Engineer: The target is an OsmC family protein from Eubacteriales, and the binder is a 63-residue minibinder.

Target sequence: MDHIKAVFAPHYHGHVQGKRGSLVMGPEENEFGPYDLVLAGLSGCFYLTFLGITEKMQLSYDQVIIDIKGEHRKEPPTTLEHIVIEMTIKGANTEKEKQFLRATEIAGKYCSVYQTLSQVAEIETKLILLP

Starting binder: QTISISELSEDQQRFLRSIAKDVLEAILEDGGDDDLDEETVKEMMDSLIEFFANFFADFQFGV

The predicted pose of the binder on its target:
């Protein structure tokens, strides 16, 4: 079971304790907003799933950068409607582009946060492969 | 962490077989090898299932 504990002051500023880590939510610099954490969770789950898949496919790389943009409904409730995951893989053999594309497709299919969000939003994944 | 596959739920076992199958198909497409015998393919599937069972143990299966 997943669990977090968040403690807020009388204004919007709070400390969130997870199982192994903590963070601060609020409107200030170096503080997280609600959808920052939703999209950060998607990035972590997606990458973790991708990591296991590429290990078994024997695909190597030096670094992965994940940029996620979420578009919301115009009318309340302004839930997420469309999500774009842009995955930049650095230090990869660019001749393996089809294999990396397949790995990203499998990652989305088996990433539980991805599948959770896909119930309310359309998710598009883009791959950028760099040597 | 080590998980006994037989103690997982039917849905969890189906999930593991599904990801293992997709990954195996991706591996075989890259190699283009259609000469592998049925027993070798089965061993690869079993290995992938065990890998992903342990890989997802904490994060997705809550173990």
């Amino acid at each position: 079971m997943d669990h977090i504990k968040a403690v807020f002051a009388p204004h919007y500023h709070g400390h969130v304790q997870g199982k192994r880590g903590s963070l601060v939510m609020g409107p200030e610099e170096n503080e997280f907003g609600p959808y920052d954490l939703v999209l950060a969770g998607l990035s972590g789950c997606f990458y973790l799933t991708f990591l296991g898949i590429t290990e078994k496919m024997q695909l190597s790389y030096d670094q992965v950068i994940i940029d996620i943009k979420g578009e919301h409904r115009k009318e309340p409730p302004t839930t997420l409607e469309h999500i774009v995951i842009e995955m930049t893989i650095k230090g990869a053999n660019t001749e393996k582009e089809k294999q990396f594309l397949r790995a990203t497709e499998i990652a989305g299919k088996y990433c539980s946060v991805y599948q959770t969000l896909s119930q309310v939003a359309e998710i598009e994944t883009k791959l950028i492969l760099l040597p | 962490q080590t998980i006994s596959i037989s103690e997982l739920s039917e849905d969890q076992q189906r999930f593991l077989r599904s990801i293992a199958k997709d990954v195996l198909e991706a591996i075989l497409e890259d190699g283009g090898d259609d000469d592998l015998d049925e027993e070798t393919v089965k061993e690869m599937m079993d290995s992938l299932i065990e890998f992903f069972a342990n890989f997802f143990a904490d994060f997705q299966f809550g173990v």

Where do they meet?

Analyst: Two binder helices lie against a mostly helical site that includes the target's L48, G52, I53, M57, I106 and Y110, bordered by lysines. All structures and binding effects here are computed by a model, not measured.

Engineer: The first candidate has I19->R and F55->L. Binder I19 touches target I53 and Y110, and F55 touches target L48 and G52. What happens?

Analyst: Predicted affinity is far lower, and no reliable pose emerges. Burying a charge beside target I53 may be costly, though the mutations are not separated.

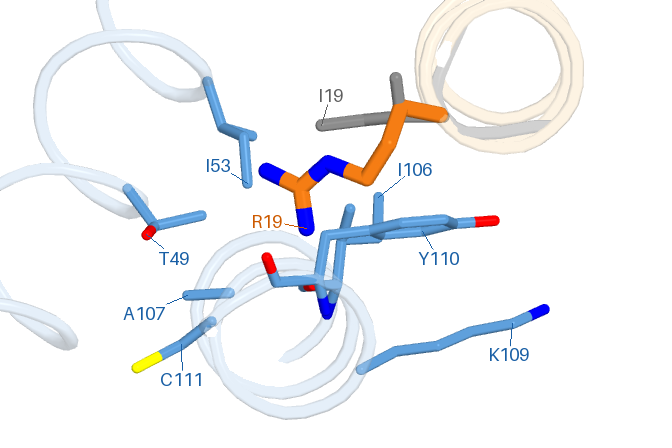
I19->R overlaid on the earlier pose near target I53 and Y110, with the old side chain gray, the new orange and target residues blue. The close-ups each come from a single predicted structure, whose polar contacts are dashed; the text goes by what most predictions agree on, which may be fewer bonds.

Engineer: What about A26->M and F56->L? The originals touch target M57 and T49, respectively.

Analyst: They lower predicted affinity. M26 adds target Q99, R102 and I106, L56 shifts to target L48, and binder V23 loses target I106. The methionine may crowd its neighbour's packing.

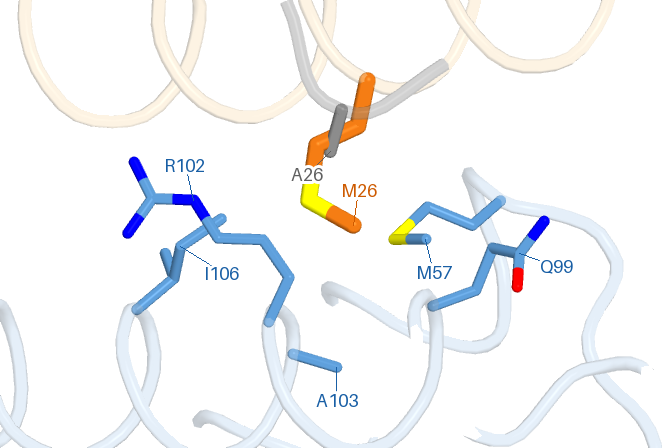
A26->M with target M57, Q99, R102 and I106.

Engineer: Next come D22->P, F51->W, F55->K and F56->L. D22 meets target I106, K109 and Y110; the phenylalanines line the target helix from L48 to K56.

Analyst: Predicted affinity is much lower, with no trustworthy pose. Proline probably distorts the first helix, and it cannot keep D22's salt bridge to target K109.

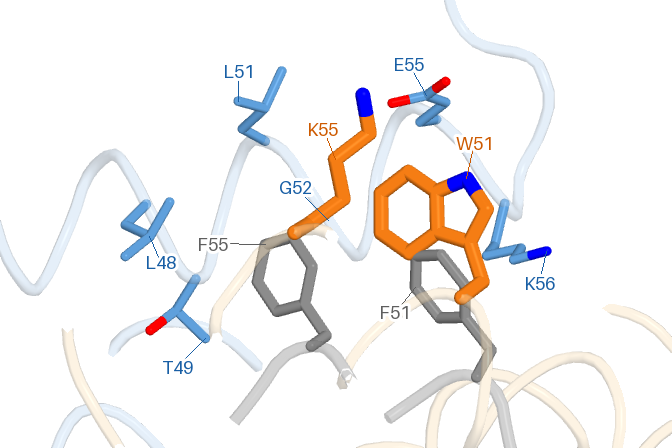
F51->W and F55->K with target L48, G52, E55 and K56.

Engineer: And D22->N, A26->L, D30->H and F51->E? The aspartates pair with target K109 and K96, A26 touches target M57, and F51 covers target G52, E55 and K56.

Analyst: This gives far lower predicted affinity and an uncertain placement. Losing both acids and putting another near target E55 could each contribute.

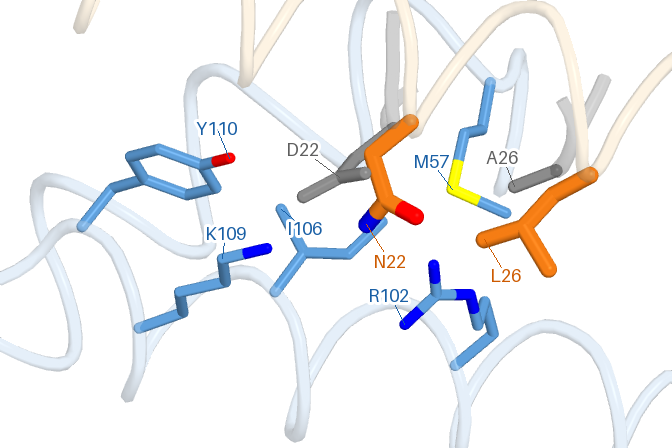
D22->N and A26->L overlaid on the earlier pose near target M57, K109 and Y110.

Engineer: Consider F15->M, F55->Y, D58->E and F59->V. In order, the originals contact target Y110; L48 and G52; K19; and C45 and L48.

Analyst: Predicted affinity is about the same, so the start stays. Y55 adds hydrogen bonds to the target backbone, M15 and E58 keep their partners, and V59 loses target C45. Small gains and losses may cancel.

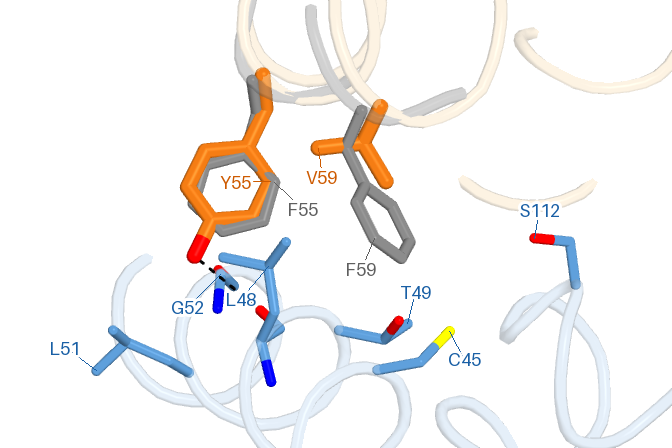
F55->Y and F59->V with target C45, L48 and G52.

Engineer: How about I27->H, D30->R, F52->P and F56->Y? These positions touch target M57; K96 and Q99; G52, I53 and K56; and T49.

Analyst: Modelled affinity is far lower. H27 and Y56 gain hydrogen bonds to the target backbone, but R30 has no stable partner and P52 only grazes target E55. Proline likely disrupts the second helix, and target K96 may repel arginine.

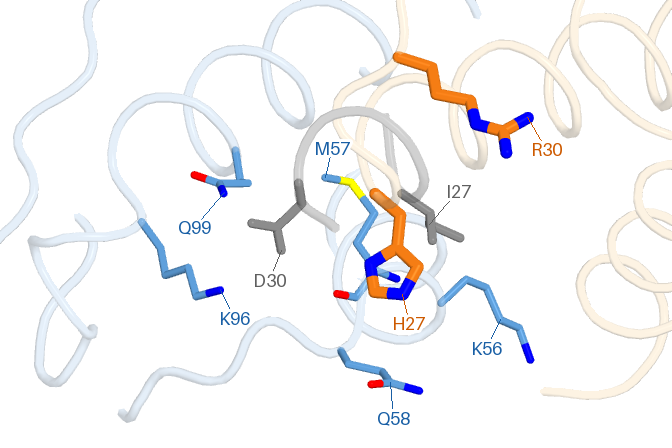
I27->H and D30->R with target M57, Q58, K96 and Q99.

Engineer: Take F55->R and F59->Y. Both rings touch target L48; F55 also meets target G52, and F59 target C45.

Analyst: Predicted affinity is essentially unchanged, and neither is kept. R55 trades its packing for a salt bridge to target E55, while Y59 adds a hydrogen bond to target T49. Polar contacts may offset the lost packing.

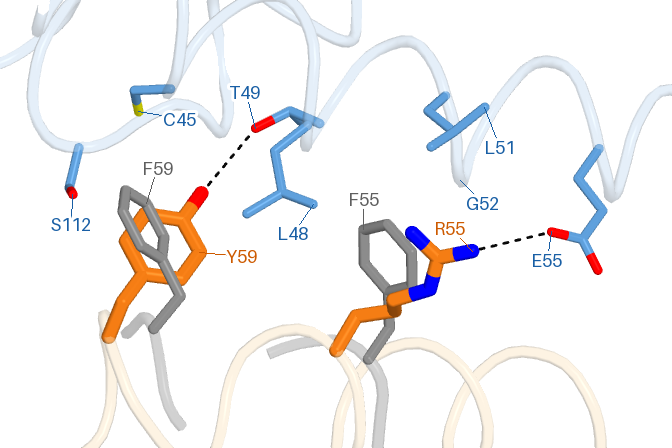
F59->Y and F55->R with target L48, T49 and E55.

Engineer: Now F15->M, D22->F, D30->Q and Q60->Y. F15, D22 and Q60 all contact target Y110, and the aspartates pair with target lysines.

Analyst: Predicted affinity ends up far lower, without a dependable pose. Removing both salt bridges is a plausible cause.

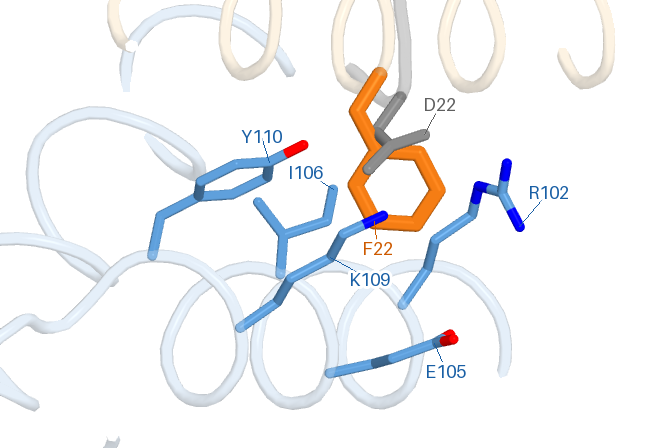
D22->F with target I106, K109 and Y110.

Engineer: What of E10->P, S18->A, I19->L and Q60->D? E10 has no lasting contact. The others hydrogen-bond to target Y110, and I19 also touches target I53.

Analyst: Predicted affinity is higher, making this the best design so far. A18 and L19 still rest against target Y110, P10 stays off the interface, and D60 forms a salt bridge with target K19. Binder F61 gains target L48 and takes over target C45 from F59. The new charge pair and loop packing may outweigh the lost hydrogen bonds.

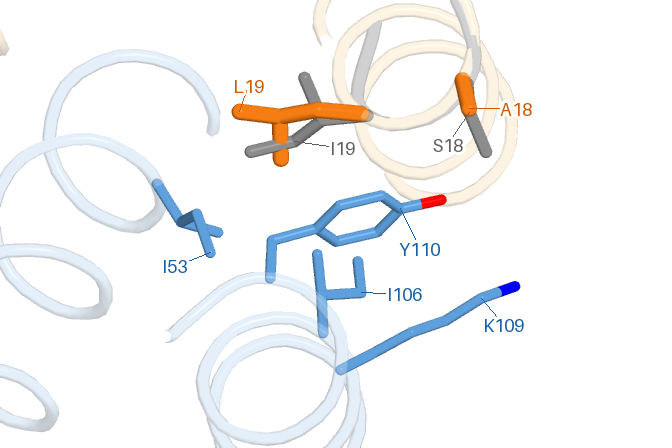
I19->L and S18->A with target I53 and Y110.

Engineer: On that design come F15->D, E25->K, A26->L and F59->Y. F15 touches target Y110, E25 grazes target R102, and A26 and F59 meet target M57 and L48.

Analyst: The result is lower predicted affinity. D15 hardly reaches target Y110, K25 has no partner, and Y59 keeps target L48. L26 adds target R102 while binder V23 again loses target I106, suggesting crowding.

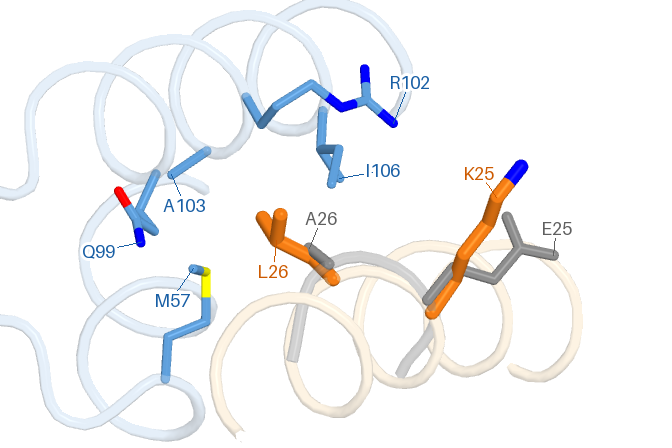
A26->L and E25->K with target M57, R102 and I106.

Engineer: And A18->V, D22->W, L48->E and F51->D? The first two positions touch target Y110; binder L48 and F51 lie against target K56.

Analyst: Expected affinity is much lower, and the pose is unresolved. Acids may be poor substitutes for nonpolar packing, even beside a lysine, and D22's salt bridge is lost too.

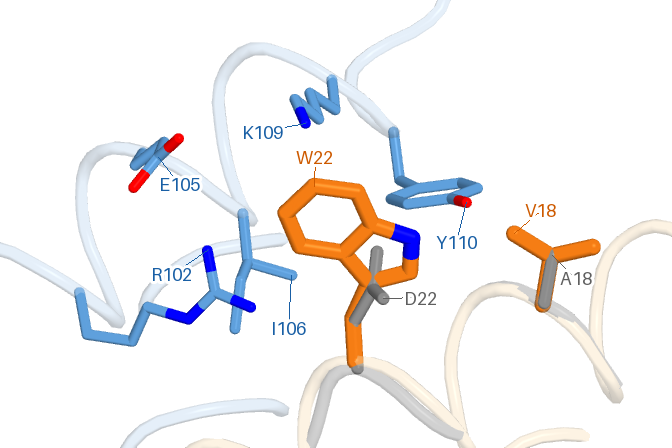
D22->W and A18->V with target I106, K109 and Y110.

Engineer: Next are E25->Q and D30->E. E25 brushes target R102, while D30 engages target K96 and Q99.

Analyst: Predicted affinity holds about level, so neither carries forward. Q25 makes no lasting contact. E30 loses the hydrogen bond to target Q99 but keeps the salt bridge, so charge may matter more than length.

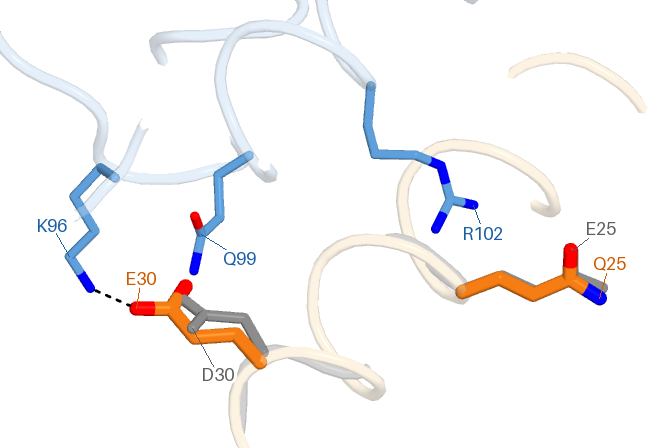
D30->E and E25->Q with target K96, Q99 and R102.

Engineer: What about A18->Y, D22->L, V23->W and A26->V? A18 and D22 contact target Y110, V23 meets target I53 and I106, and A26 target M57.

Analyst: With those, predicted affinity is far lower, and no convincing pose appears. This helix face probably lacks room for so much bulk.

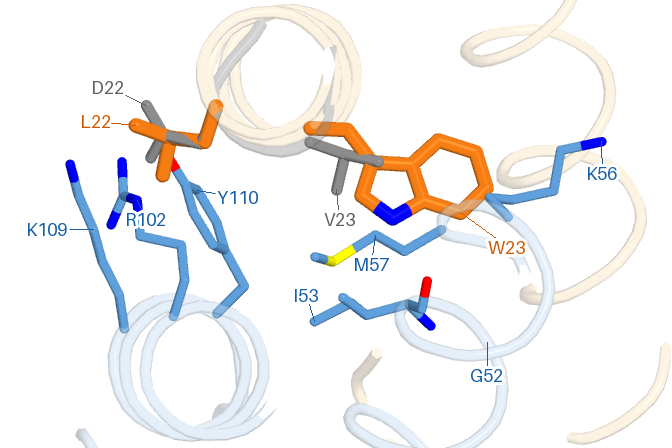
V23->W and D22->L overlaid on the earlier pose near target I53, K109 and Y110.

Engineer: Consider F55->H and F61->M. F55 now covers target L48, L51 and G52, and F61 touches target C45 and L48.

Analyst: The pair gives higher predicted affinity and joins the best design so far. H55 hydrogen-bonds to the backbone of target L48 and G52 while touching target L51. M61 keeps only target L48, which binder F56 now reaches too. A compact polar ring may suit backbone exposed by glycine, but neither mutation is tested alone.

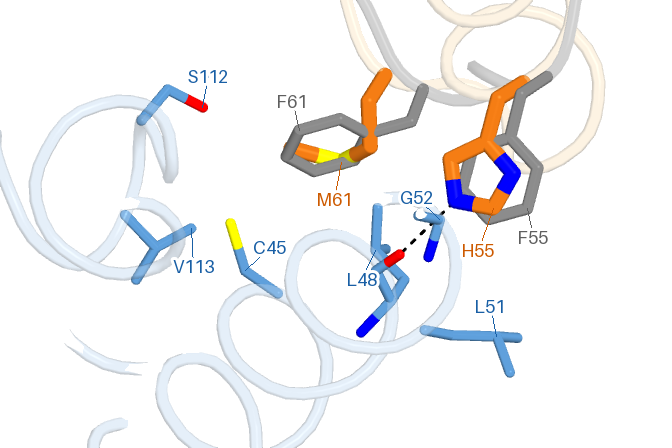
F55->H and F61->M with target C45, L48, L51 and G52.

Engineer: Then L19->I, H55->F, D60->Q and M61->L? L19 touches target I53 and Y110, H55 bonds to the target backbone, D60 pairs with target K19 and R20, and M61 meets target L48.

Analyst: Predicted affinity comes out far lower. I19 and L61 keep their partners, but F55 lacks the hydrogen bonds, Q60 contacts target K19 without a salt bridge, and binder F56 loses target L48 and T49. Those losses likely add up.

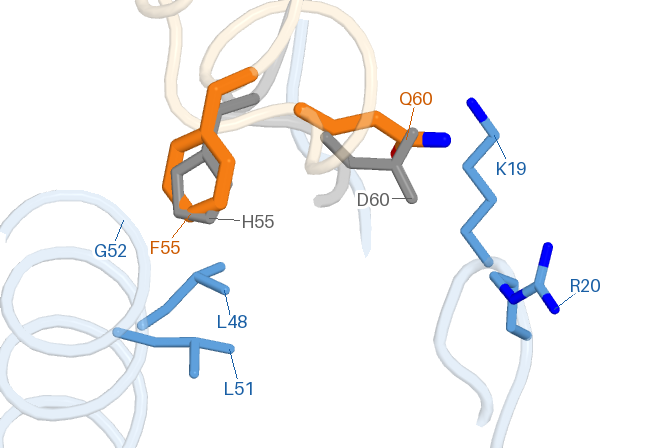
H55->F and D60->Q with target K19, R20, L48 and G52.

Engineer: And L19->W, A26->F, D30->N and H55->W? The originals contact target I53 and Y110; M57; K96 and Q99; and L48, L51 and G52.

Analyst: This candidate has much lower predicted affinity. W19 and F26 reach more target residues, but N30 loses the salt bridge and W55 the hydrogen bond to target G52. Binder I27, F56 and M61 lose packing, so the large rings may prop the surfaces apart.

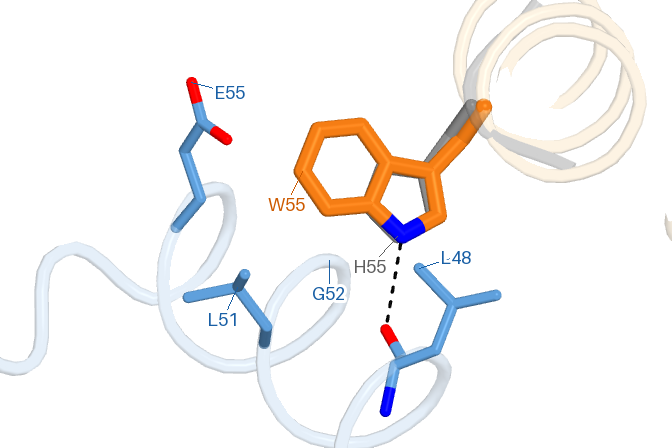
H55->W with target L48, L51, G52 and E55.

Engineer: Which design is best overall?

Analyst: The one carrying E10->P, S18->A, I19->L, F55->H, Q60->D and F61->M. Its predicted affinity is far higher than the start's, and its interface is confidently modelled.

Final binder: QTISISELSPDQQRFLRALAKDVLEAILEDGGDDDLDEETVKEMMDSLIEFFANHFADFDMGV

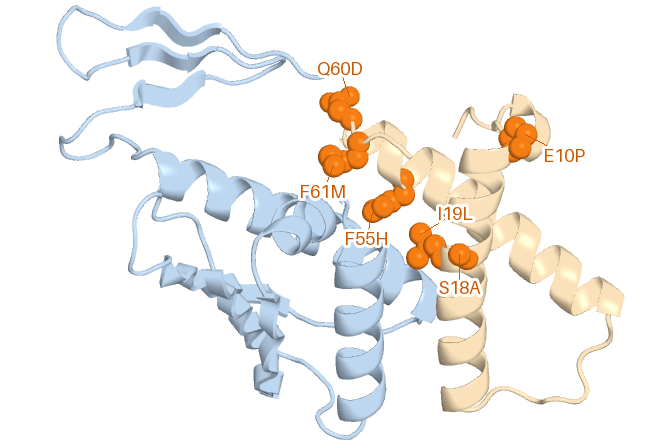
The final complex, with the target pale blue, the binder pale orange and side chains that differ from the start as orange spheres.

Engineer: What does this target want from a binder?

Analyst: The predictions favor a close-fitting nonpolar face edged with acids, though grouped mutations leave individual roles uncertain. Binder F15, A18 and L19 surround target Y110, while V23, A26 and I27 cover target I53, I106 and M57. Binder L48, F51, F52, F56, F59 and M61 follow the target helix from L48 to K56.

They also favor acids at binder positions 22, 30 and 60, facing target K109, K96 and the K19/R20 pair. Binder position 55 appears to suit histidine, with tyrosine and arginine tolerated. They argue against prolines within the contacting helical stretches, charges replacing core packing, removing those acids, and enlarging binder A26, where extra contacts come with losses nearby.